Side-chain changes in a minibinder against a Streptomyces tetratricopeptide repeat protein

The starting design is a 66-residue helical minibinder that rests its third and fourth helices, and the loop between them, on a tetratricopeptide repeat protein from an unclassified Streptomyces. Structures and outcomes alike are computed predictions, untested by experiment.

Target sequence: MHTSRRRRGLFAESIQAWHSALEAATALDDPSLAAHTRRRLAVALAQAGRYEEALPHSADARSHFGEHGDTSGLTRTQHAIAEVHVRLNAYESALPHFAEALDGYRQLGDQVGEFNILNGTGWALARLGRYAEVADYCRQALPLLQHHGDGEGQAAAWDTLGHIARHTGRAERALHAYGQALLHFQSIGNANREADTWSKLGDIHGERGEDAPARAA

Starting design: MDDISSLLSFFRRSPPDVAALLDKILSTTDNKDNKRKLFELFLSIANDGPDEDDIKILKRFFEALR

The two are predicted to dock like this:
Amino acid sequence: MHTSRRRRGLFAESIQAWHSALEAATALDDPSLAAHTRRRLAVALAQAGRYEEALPHSADARSHFGEHGDTSGLTRTQHAIAEVHVRLNAYESALPHFAEALDGYRQLGDQVGEFNILNGTGWALARLGRYAEVADYCRQALPLLQHHGDGEGQAAAWDTLGHIARHTGRAERALHAYGQALLHFQSIGNANREADTWSKLGDIHGERGEDAPARAA
Amino acid sequence: MDDISSLLSFFRRSPPDVAALLDKILSTTDNKDNKRKLFELFLSIANDGPDEDDIKILKRFFEALR
């Protein structure tokens, strides 16, 4: 579930501004500027839920960036296309676009972009039930989350790893991962998720015939 | 404060090129419509977290529309 930080009533103004910019880029006969503008227009359309309109603009931008070796433009366009597929619940369709964007962000040295791709990819794979691959992506994301001090992201990644380990019968890994998630939920003050995590730890210990940890809620 | 103050606080954490470009957009000359277009693009980008390509886009439009 995505959380939007934009005011939803402002999407029309943003879309209109990018349409005007596209007209200007076309009048200037500047194909590179037009491609970047189409990328931003597609993002604005997608934020408004206008996916059918967004995708052709993304495709045109992607074609230009690929043909001209613009790694940054191509990467961000592939990322945006993947997100549209996620919003359409087309998770399998999102994966190739996530993979291309991941490679691109790595070439650019853009660690924020790399993290966002790893997180999005893991979420899509989880929705597809491909949990072993989710675990790989979570493990790749954790060093980036730690570097950026993202306590919420770290807690979520460890919780996901715990869920997967439990689902695949790896109780020791599940206890470790949920233990790490617990520490991060405590650190950020999320009492509800902390309590949920204590419950998961207790459940795993119960399944193994063990007493819950001494600090179990 | 207003949306502009929040926006400027965000950009103070951004590369100096973004802040300098905002200053140039606000001091752009006579064309009121072009100034409005550039500012609207700037606001759209700022709400999404500007990237390296966004700075290039704004610079190109600023050069073309000033």
């Amino acid at each position: 579930m995505h959380t939007s930080r934009r005011r939803r009533g402002l999407f029309a103004e943003s879309i209109q501004a990018w349409h005007s910019a596209l007209e200007a880029a076309t009048a200037l006969d500047d194909p590179s500027l037009a491609a970047h503008t189409r990328r931003r227009l597609a993002v604005a359309l997608a934020q408004a839920g206008r996916y059918e309109e967004a995708l052709p603009h993304s495709a045109d931008a992607r074609s230009h960036f690929g043909e001209h070796g613009d790694t940054s433009g191509l990467t961000r366009t592939q990322h945006a296309i993947a997100e549209v597929h996620v919003r359409l619940n087309a998770y399998e369709s999102a994966l190739p676009h996530f993979a291309e964007a991941l490679d691109g962000y790595r070439q650019l040295g853009d660690q924020v972009g790399e993290f966002n791709i790893l997180n999005g990819t893991g979420w899509a794979l989880a929705r597809l039930g491909r949990y072993a691959e989710v675990a790989d992506y979570c493990r790749q994301a954790l060093p980036l989350l730690q570097h950026h001090g993202d306590g919420e992201g770290q807690a979520a990644a460890w919780d996901t790893l715990g869920h997967i380990a439990r689902h695949t019968g790896r109780a020791e890994r599940a206890l470790h991962a949920y233990g790490q998630a617990l520490l991060h939920f405590q650190s950020i003050g999320n009492a509800n998720r902390e309590a949920d995590t204590w419950s998961k730890l207790g459940d795993i210990h119960g399944e193994r015939g063990e007493d819950a940890p001494a600090r179990a809620a | 404060m207003d949306d502009i103050s929040s926006l400027l606080s965000f950009f103070r954490r951004s590369p100096p090129d973004v802040a300098a470009l905002l200053d140039k957009i606000l001091s752009t000359t006579d064309n009121k419509d072009n100034k409005r277009k550039l500012f609207e693009l700037f606001l759209s980008i700022a709400n999404d977290g500007p990237d390296e390509d966004d700075i290039k886009i704004l610079k190109r439009f600023f050069e073309a529309l000033r």

Binder L41, I45 and I57 gather around target W18, while binder S44 hydrogen-bonds to target S14 and W18. Binder F61 covers target A21, A25, L33 and T37. Nearby, binder D48, D51, D53 and D54 form salt bridges to a group of target arginines, R39, R40 and R76. Each trial applies changes to the best binder so far, called the reference.

In trial 1, L26V/L41M/I57L leaves predicted affinity about level. Leucine at 57, in helix 4, meets target W18 and H36 just as isoleucine did. Methionine at 41, in helix 3, keeps target W18 but gives up A17 and A21, and position 26 lies outside the interface. Binder D53 also loses its salt bridge to target R76. These losses seem to cost little, and the starting design remains the reference.

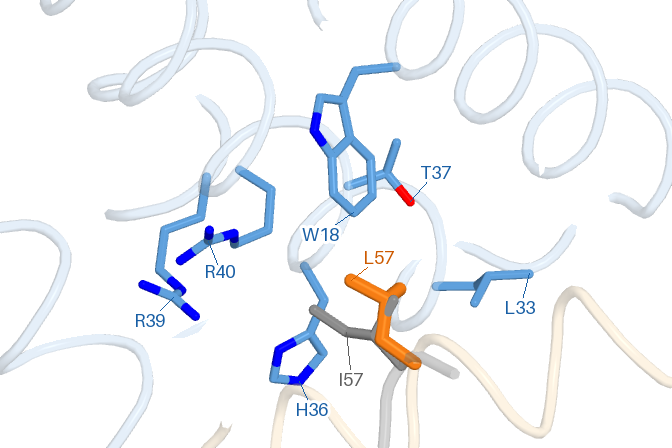
I57L beside target W18, L33, H36, T37, R39 and R40, with the old side chain gray, the new one orange and target residues blue. Only one of the repeated predictions is pictured each time, with dashes for its possible hydrogen bonds; the text follows the consensus of the predictions, so the two can differ.

Per the model, S44M/D48E in trial 2 probably lowers affinity. The variant cannot be placed reliably on the target and is dropped. Methionine lacks the hydroxyl that lets binder S44 bond to target S14 and W18, while glutamate lengthens the loop side chain that engaged target R40 and Q47. Either could disturb this polar patch.

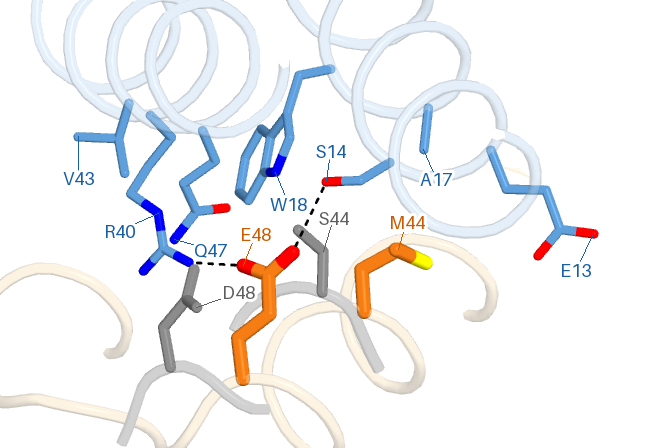
S44M/D48E with target E13, S14, A17, W18, R40, V43 and Q47.

Introduced in trial 3, L41M/D51T/I57M produces a predicted gain in binding and becomes the reference. Methionine at 57 retains target W18 and H36 and also reaches L33 and T37, as a long, flexible chain can. Binder M41 lies against target W18 and A21. Binder T51 still rests on target R76, although both it and binder D53 now lack the earlier salt bridges. Since L41M also featured in the neutral first trial, the wider reach of M57 is a plausible cause, though it is not isolated.

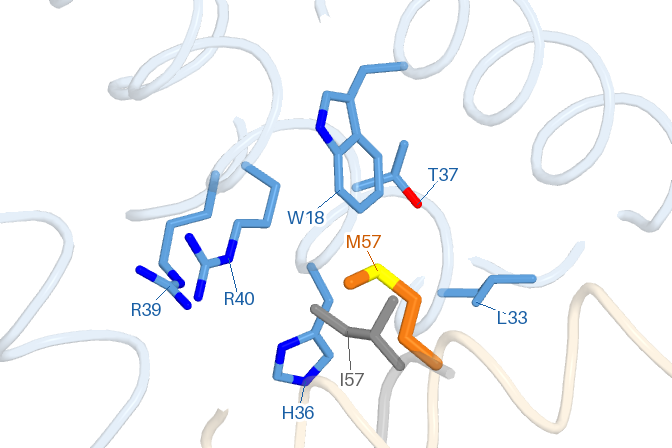
I57M with target W18, L33, H36, T37, R39 and R40.

For E40D/D53F/F61Y, in trial 4, predicted affinity is down. No dependable bound arrangement emerges, and the changes are discarded. Tyrosine adds a hydroxyl where binder F61 fits against target A21, A24, A25, L33 and T37, a largely nonpolar surface. Phenylalanine at 53 brings a bulky ring beside target H36, and aspartate at 40 preserves a negative charge near target E13. Their effects cannot be separated.

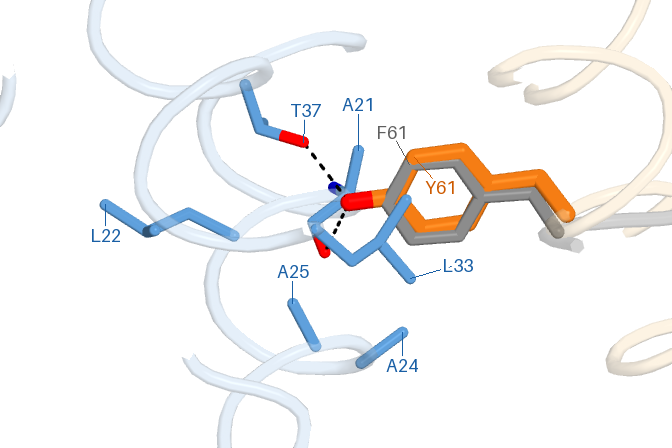
F61Y with target A21, L22, A24, A25, L33 and T37.

According to the model, E40D/M41V in trial 5 probably weakens binding greatly. Its position on the target is uncertain, and the reference stands. Valine is short, branched and less suited to a helix, so it may fail to span target W18 and A21 as binder M41 does. E40D, shared with the previous trial, is also suspect.

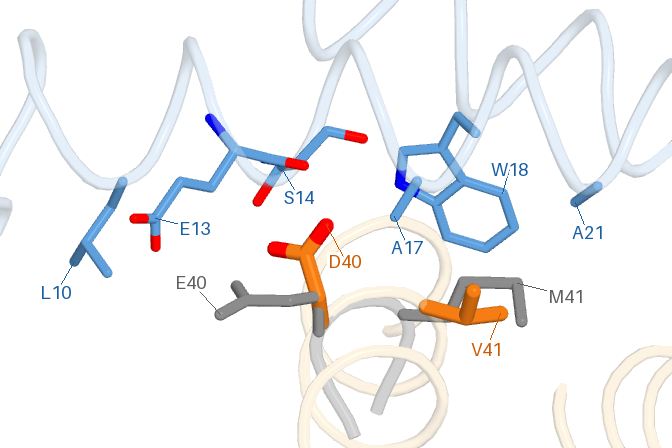
E40D/M41V laid onto the earlier pose, with target L10, E13, S14, A17, W18 and A21.

Placed in the reference, D48S/E52P in trial 6 yields a computed gain in binding and is carried forward. Serine at loop position 48 hydrogen-bonds to target R40, replacing the aspartate's salt bridge and its bond to target Q47. Position 52 has no lasting target contact in either form, but proline is well suited to the start of a helix and may steady helix 4. The contacts alone do not explain the gain.

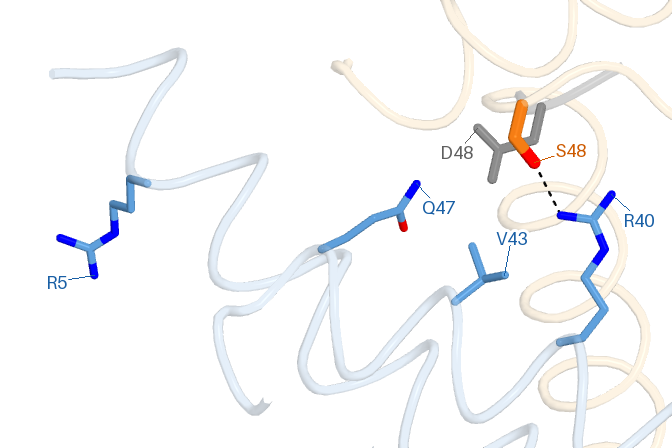
D48S with target R5, R40, V43 and Q47.

With K37L/R60K, in trial 7, predicted affinity rises, and both changes are kept. Leucine at 37, in helix 3, retains the lysine's contact with target S20 and adds A17, extending the nonpolar face. Lysine at 60 does what arginine did in the reference, pairing with target D30 and lying against L33. Binder D53 regains a hydrogen bond to target S72, and binder E40 stops packing against target E13. The added leucine contact offers the simplest explanation.

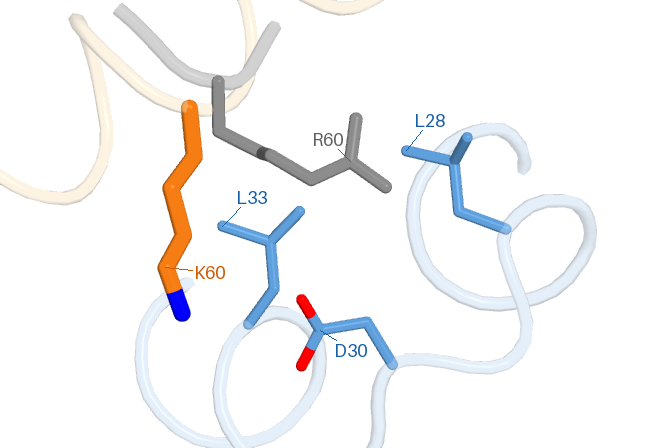
R60K with target L28, D30 and L33.

The model suggests that S5K/R12A/L43A, in trial 8, hardly alters affinity. Positions 5 and 12 in helix 1 and position 43 in helix 3 make no persistent contact with the target before or after, which fits the result. The reference is unchanged.

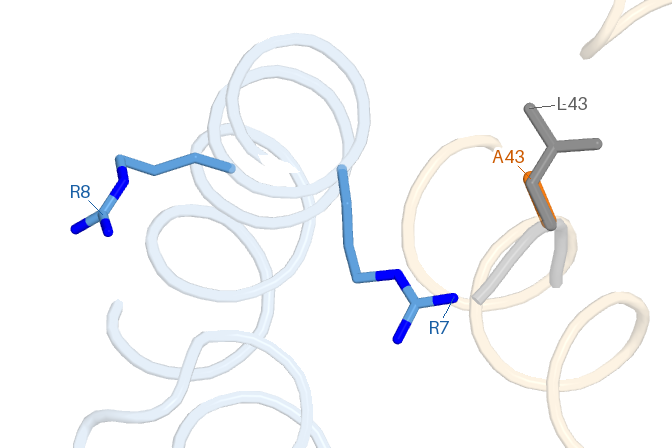
L43A with target R7 and R8.

Introduced in trial 9, N47H/P52M/D53E produces no clear net change in predicted binding and is not retained. Glutamate at 53 stays against target H36, losing the bond to S72 but also the close approach to negatively charged D70, effects that may offset each other. Binder H47 only grazes target F11 and Q47, and binder M52 stays clear. Binder S44 loses its bond to target S14. Proline at 52 is evidently replaceable in this combination.

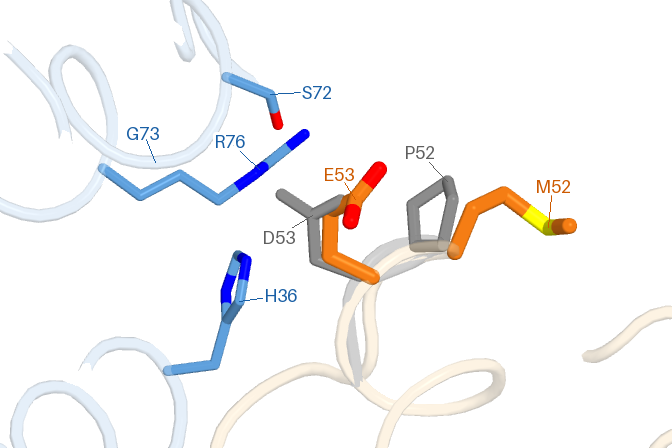
P52M/D53E with target H36, S72, G73 and R76.

For D3V/S48Y/F61D, in trial 10, predicted affinity falls sharply. The model finds no convincing placement, and the set is dropped. Aspartate at 61 puts a small charged group where a ring covered the target's alanine-rich patch, a likely penalty. Tyrosine at 48 may also crowd target R40, the serine's partner. Position 3 was not at the interface.

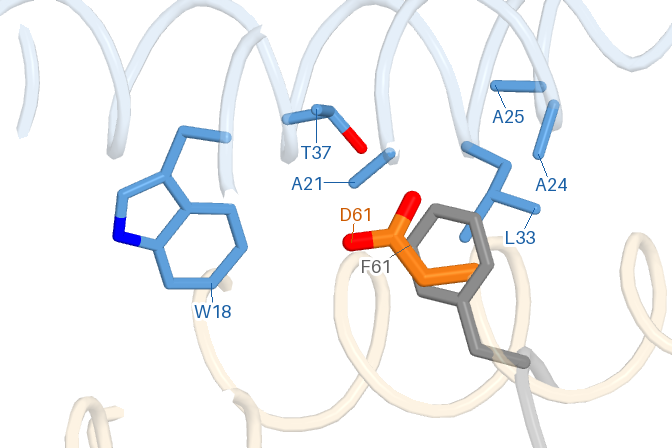
F61D laid onto the earlier pose, with target W18, A21, A24, A25, L33 and T37.

Per the model, L37P/G49E/F61L in trial 11 probably reduces affinity, so the reference stays. Leucine at 61 holds target A21 and L33 but no longer covers A24, A25 or T37. Proline at 37 keeps target A17, loses S20 and may strain helix 3, while binder D53 lets go of target S72. The new contacts, including a backbone hydrogen bond between binder E49 and target R40 and packing of binder L65 on target A24, apparently do not compensate.

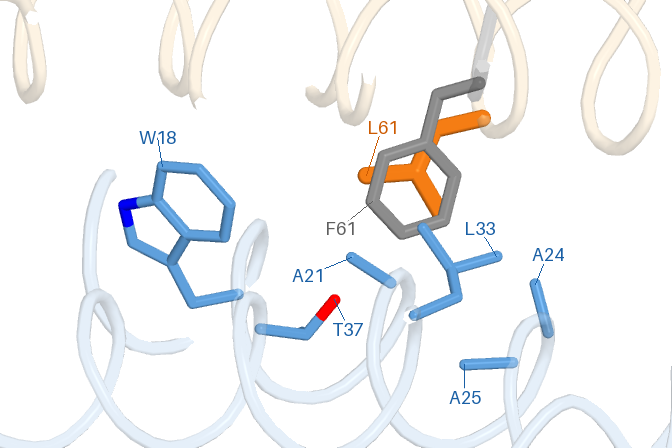
F61L with target W18, A21, A24, A25, L33 and T37.

Added to the reference, G49Y/D53Y in trial 12 brings a large predicted loss of binding. No trustworthy complex results, and neither change is kept. Glycine 49 sits just within reach of target R40 and may allow the loop a turn that tyrosine resists. A ring at 53 may fit poorly where aspartate lay between target H36 and S72, a reading consistent with trial 4.

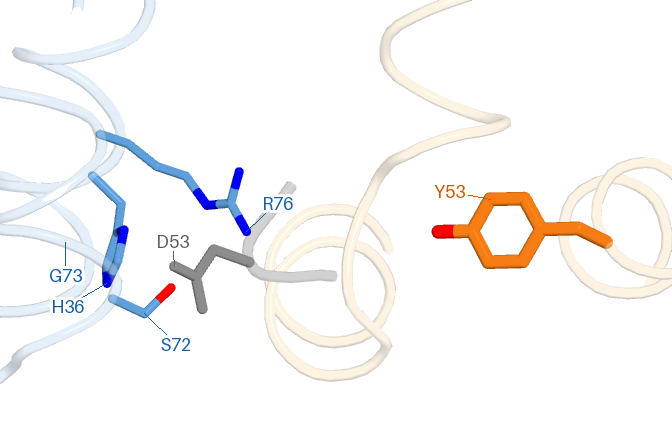
D53Y laid onto the earlier pose, with target H36, S72, G73 and R76.

With M41W/S44D/M57L, in trial 13, predicted affinity is far lower, and the variant is set aside. The binder adopts a different pose in which none of these positions maintains target contact. All three previously bordered target W18, so the changes rebuild its surroundings at once. Oversized tryptophan at 41 is a plausible disruptor, and leucine may forfeit the reach of M57, but no single change can be blamed.

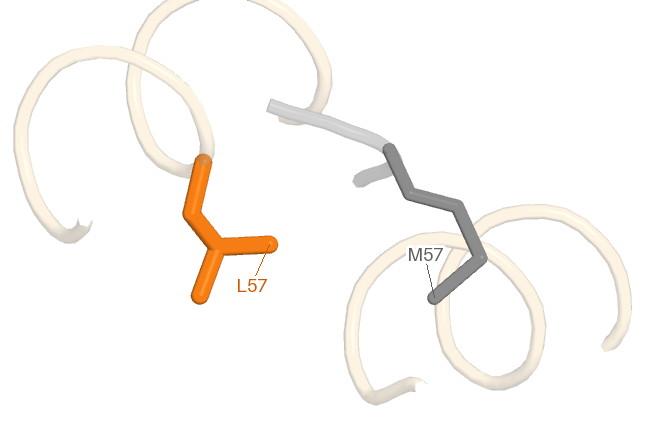
M57L, with the old binder laid onto the new pose and no target residue close enough to be drawn.

By the model's estimate, L43A/N47P in trial 14 probably leaves affinity much as it was. Binder A43 merely brushes target R5, and position 47 remains out of contact. Binder S48 loses its hydrogen bond to target R40, suggesting that this bond contributes little. The changes are not adopted.

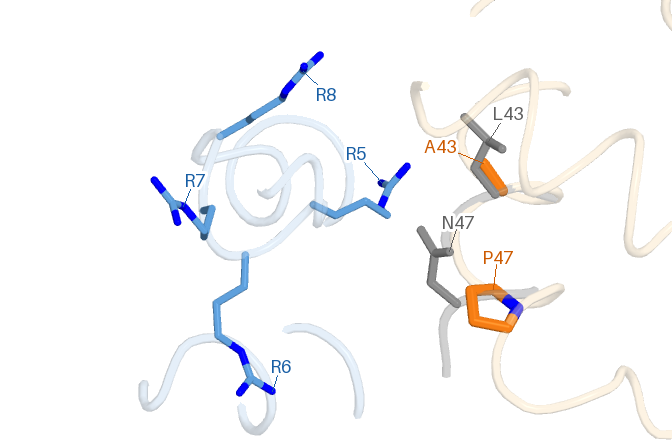
L43A/N47P with target R5, R6, R7 and R8.

Introduced in trial 15, F11L/T28E/S44D produces a predicted gain in binding and becomes the reference. Aspartate at 44 preserves the hydrogen bonds to target S14 and W18, packs against both, and adds a salt bridge and a backbone hydrogen bond with target R40. Binder I45 loses contact with that arginine. Positions 11 and 28 lie off the interface, making S44D the likeliest contributor, although they could act through the fold. Its presence in trial 13 shows that any benefit depends on the accompanying residues.

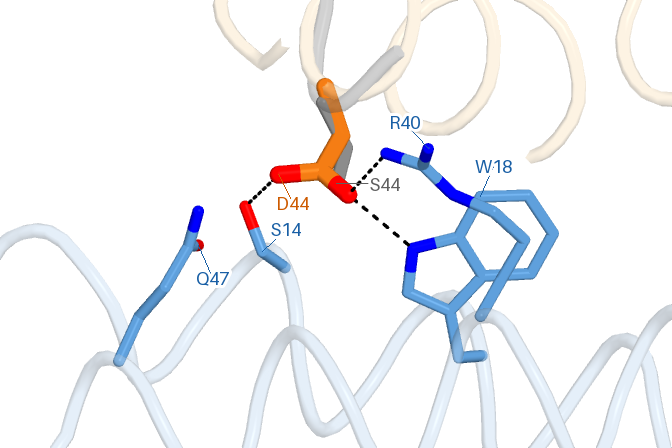
S44D with target S14, W18, R40 and Q47.

For G49D/M57I/F61D, in trial 16, computed affinity drops steeply. The binding arrangement is unresolved, and the reference is retained. As in trial 10, a charge replaces the ring at 61. Isoleucine at 57 probably also surrenders part of the methionine's span across target W18, L33, H36, T37 and R40, and aspartate at 49 may restrict the loop.

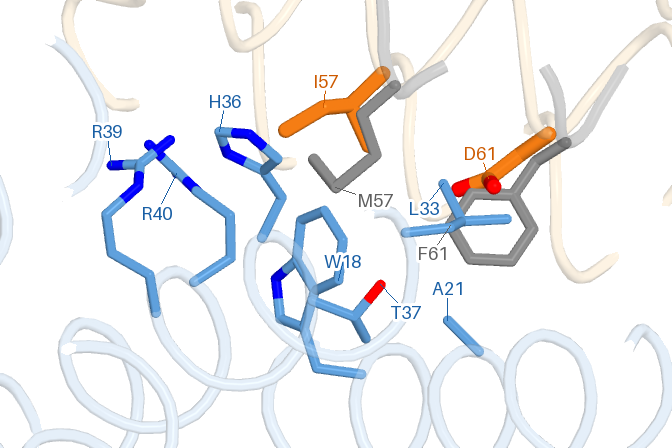
M57I/F61D laid onto the earlier pose, with target W18, A21, L33, H36, T37, R39 and R40.

Per the model, F39I/R66K in trial 17 probably has little effect on affinity. Neither position 39 in helix 3 nor the terminal position 66 engages the target steadily, and each keeps its chemical character. Both changes are left out.

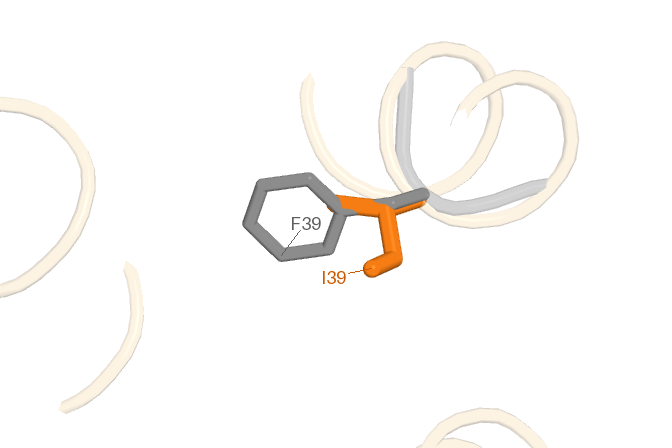
F39I, with no target residue close enough to be drawn.

Made in the reference, L37I/I45G/D53H in trial 18 causes a large predicted loss of binding. The variant has no well-defined placement and is discarded. Glycine at 45 removes a side chain from target W18 and may loosen helix 3. Histidine again puts a ring at 53, and isoleucine may meet target A17 and S20 less well than leucine. Any of these could contribute.

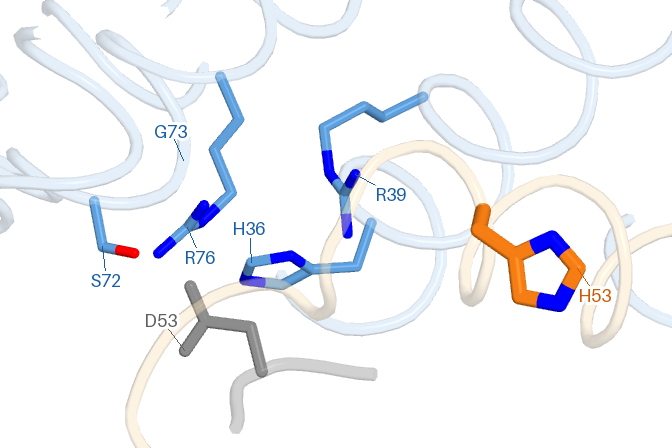
D53H laid onto the earlier pose, with target H36, R39, S72, G73 and R76.

The best design overall comes from trial 15 and carries F11L/T28E/K37L/L41M/S44D/D48S/D51T/E52P/I57M/R60K. It is predicted to bind far better than the starting design, with a confidently modelled interface.

Final design: MDDISSLLSFLRRSPPDVAALLDKILSETDNKDNKRLLFEMFLDIANSGPTPDDIKMLKKFFEALR

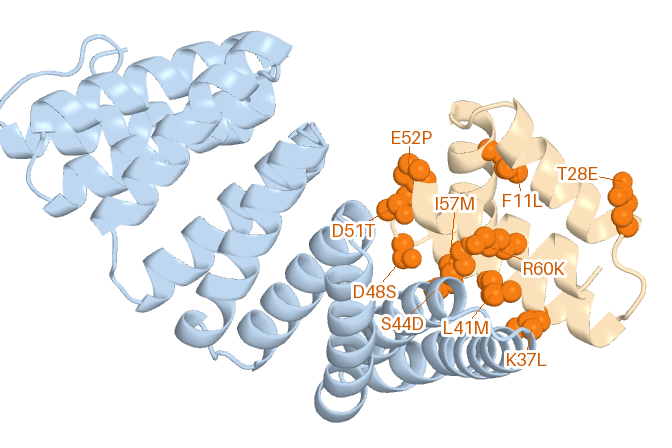
The whole final complex, with the target pale blue, the binder pale orange and side chains that differ from the start as orange spheres.

The predictions favor a nonpolar face around target W18, built from binder M41, I45 and a long, flexible M57. Binder L37 extends it over target A17, and the ring of binder F61 covers the patch around target A21 and L33. At the polar rim, they favor aspartates at binder 44 and 54 facing target R40, a positive side chain at 60 for target D30, and an acidic one at 53 beside target H36. Small neutral residues suffice at 48 and 51, so not every nearby arginine needs a salt bridge.

The predictions argue against rings at binder 53, valine or tryptophan at 41, glycine at 45, and replacing G49 or, especially with a charge, F61. Each of these was tried only alongside other changes, so the cautions remain inferences.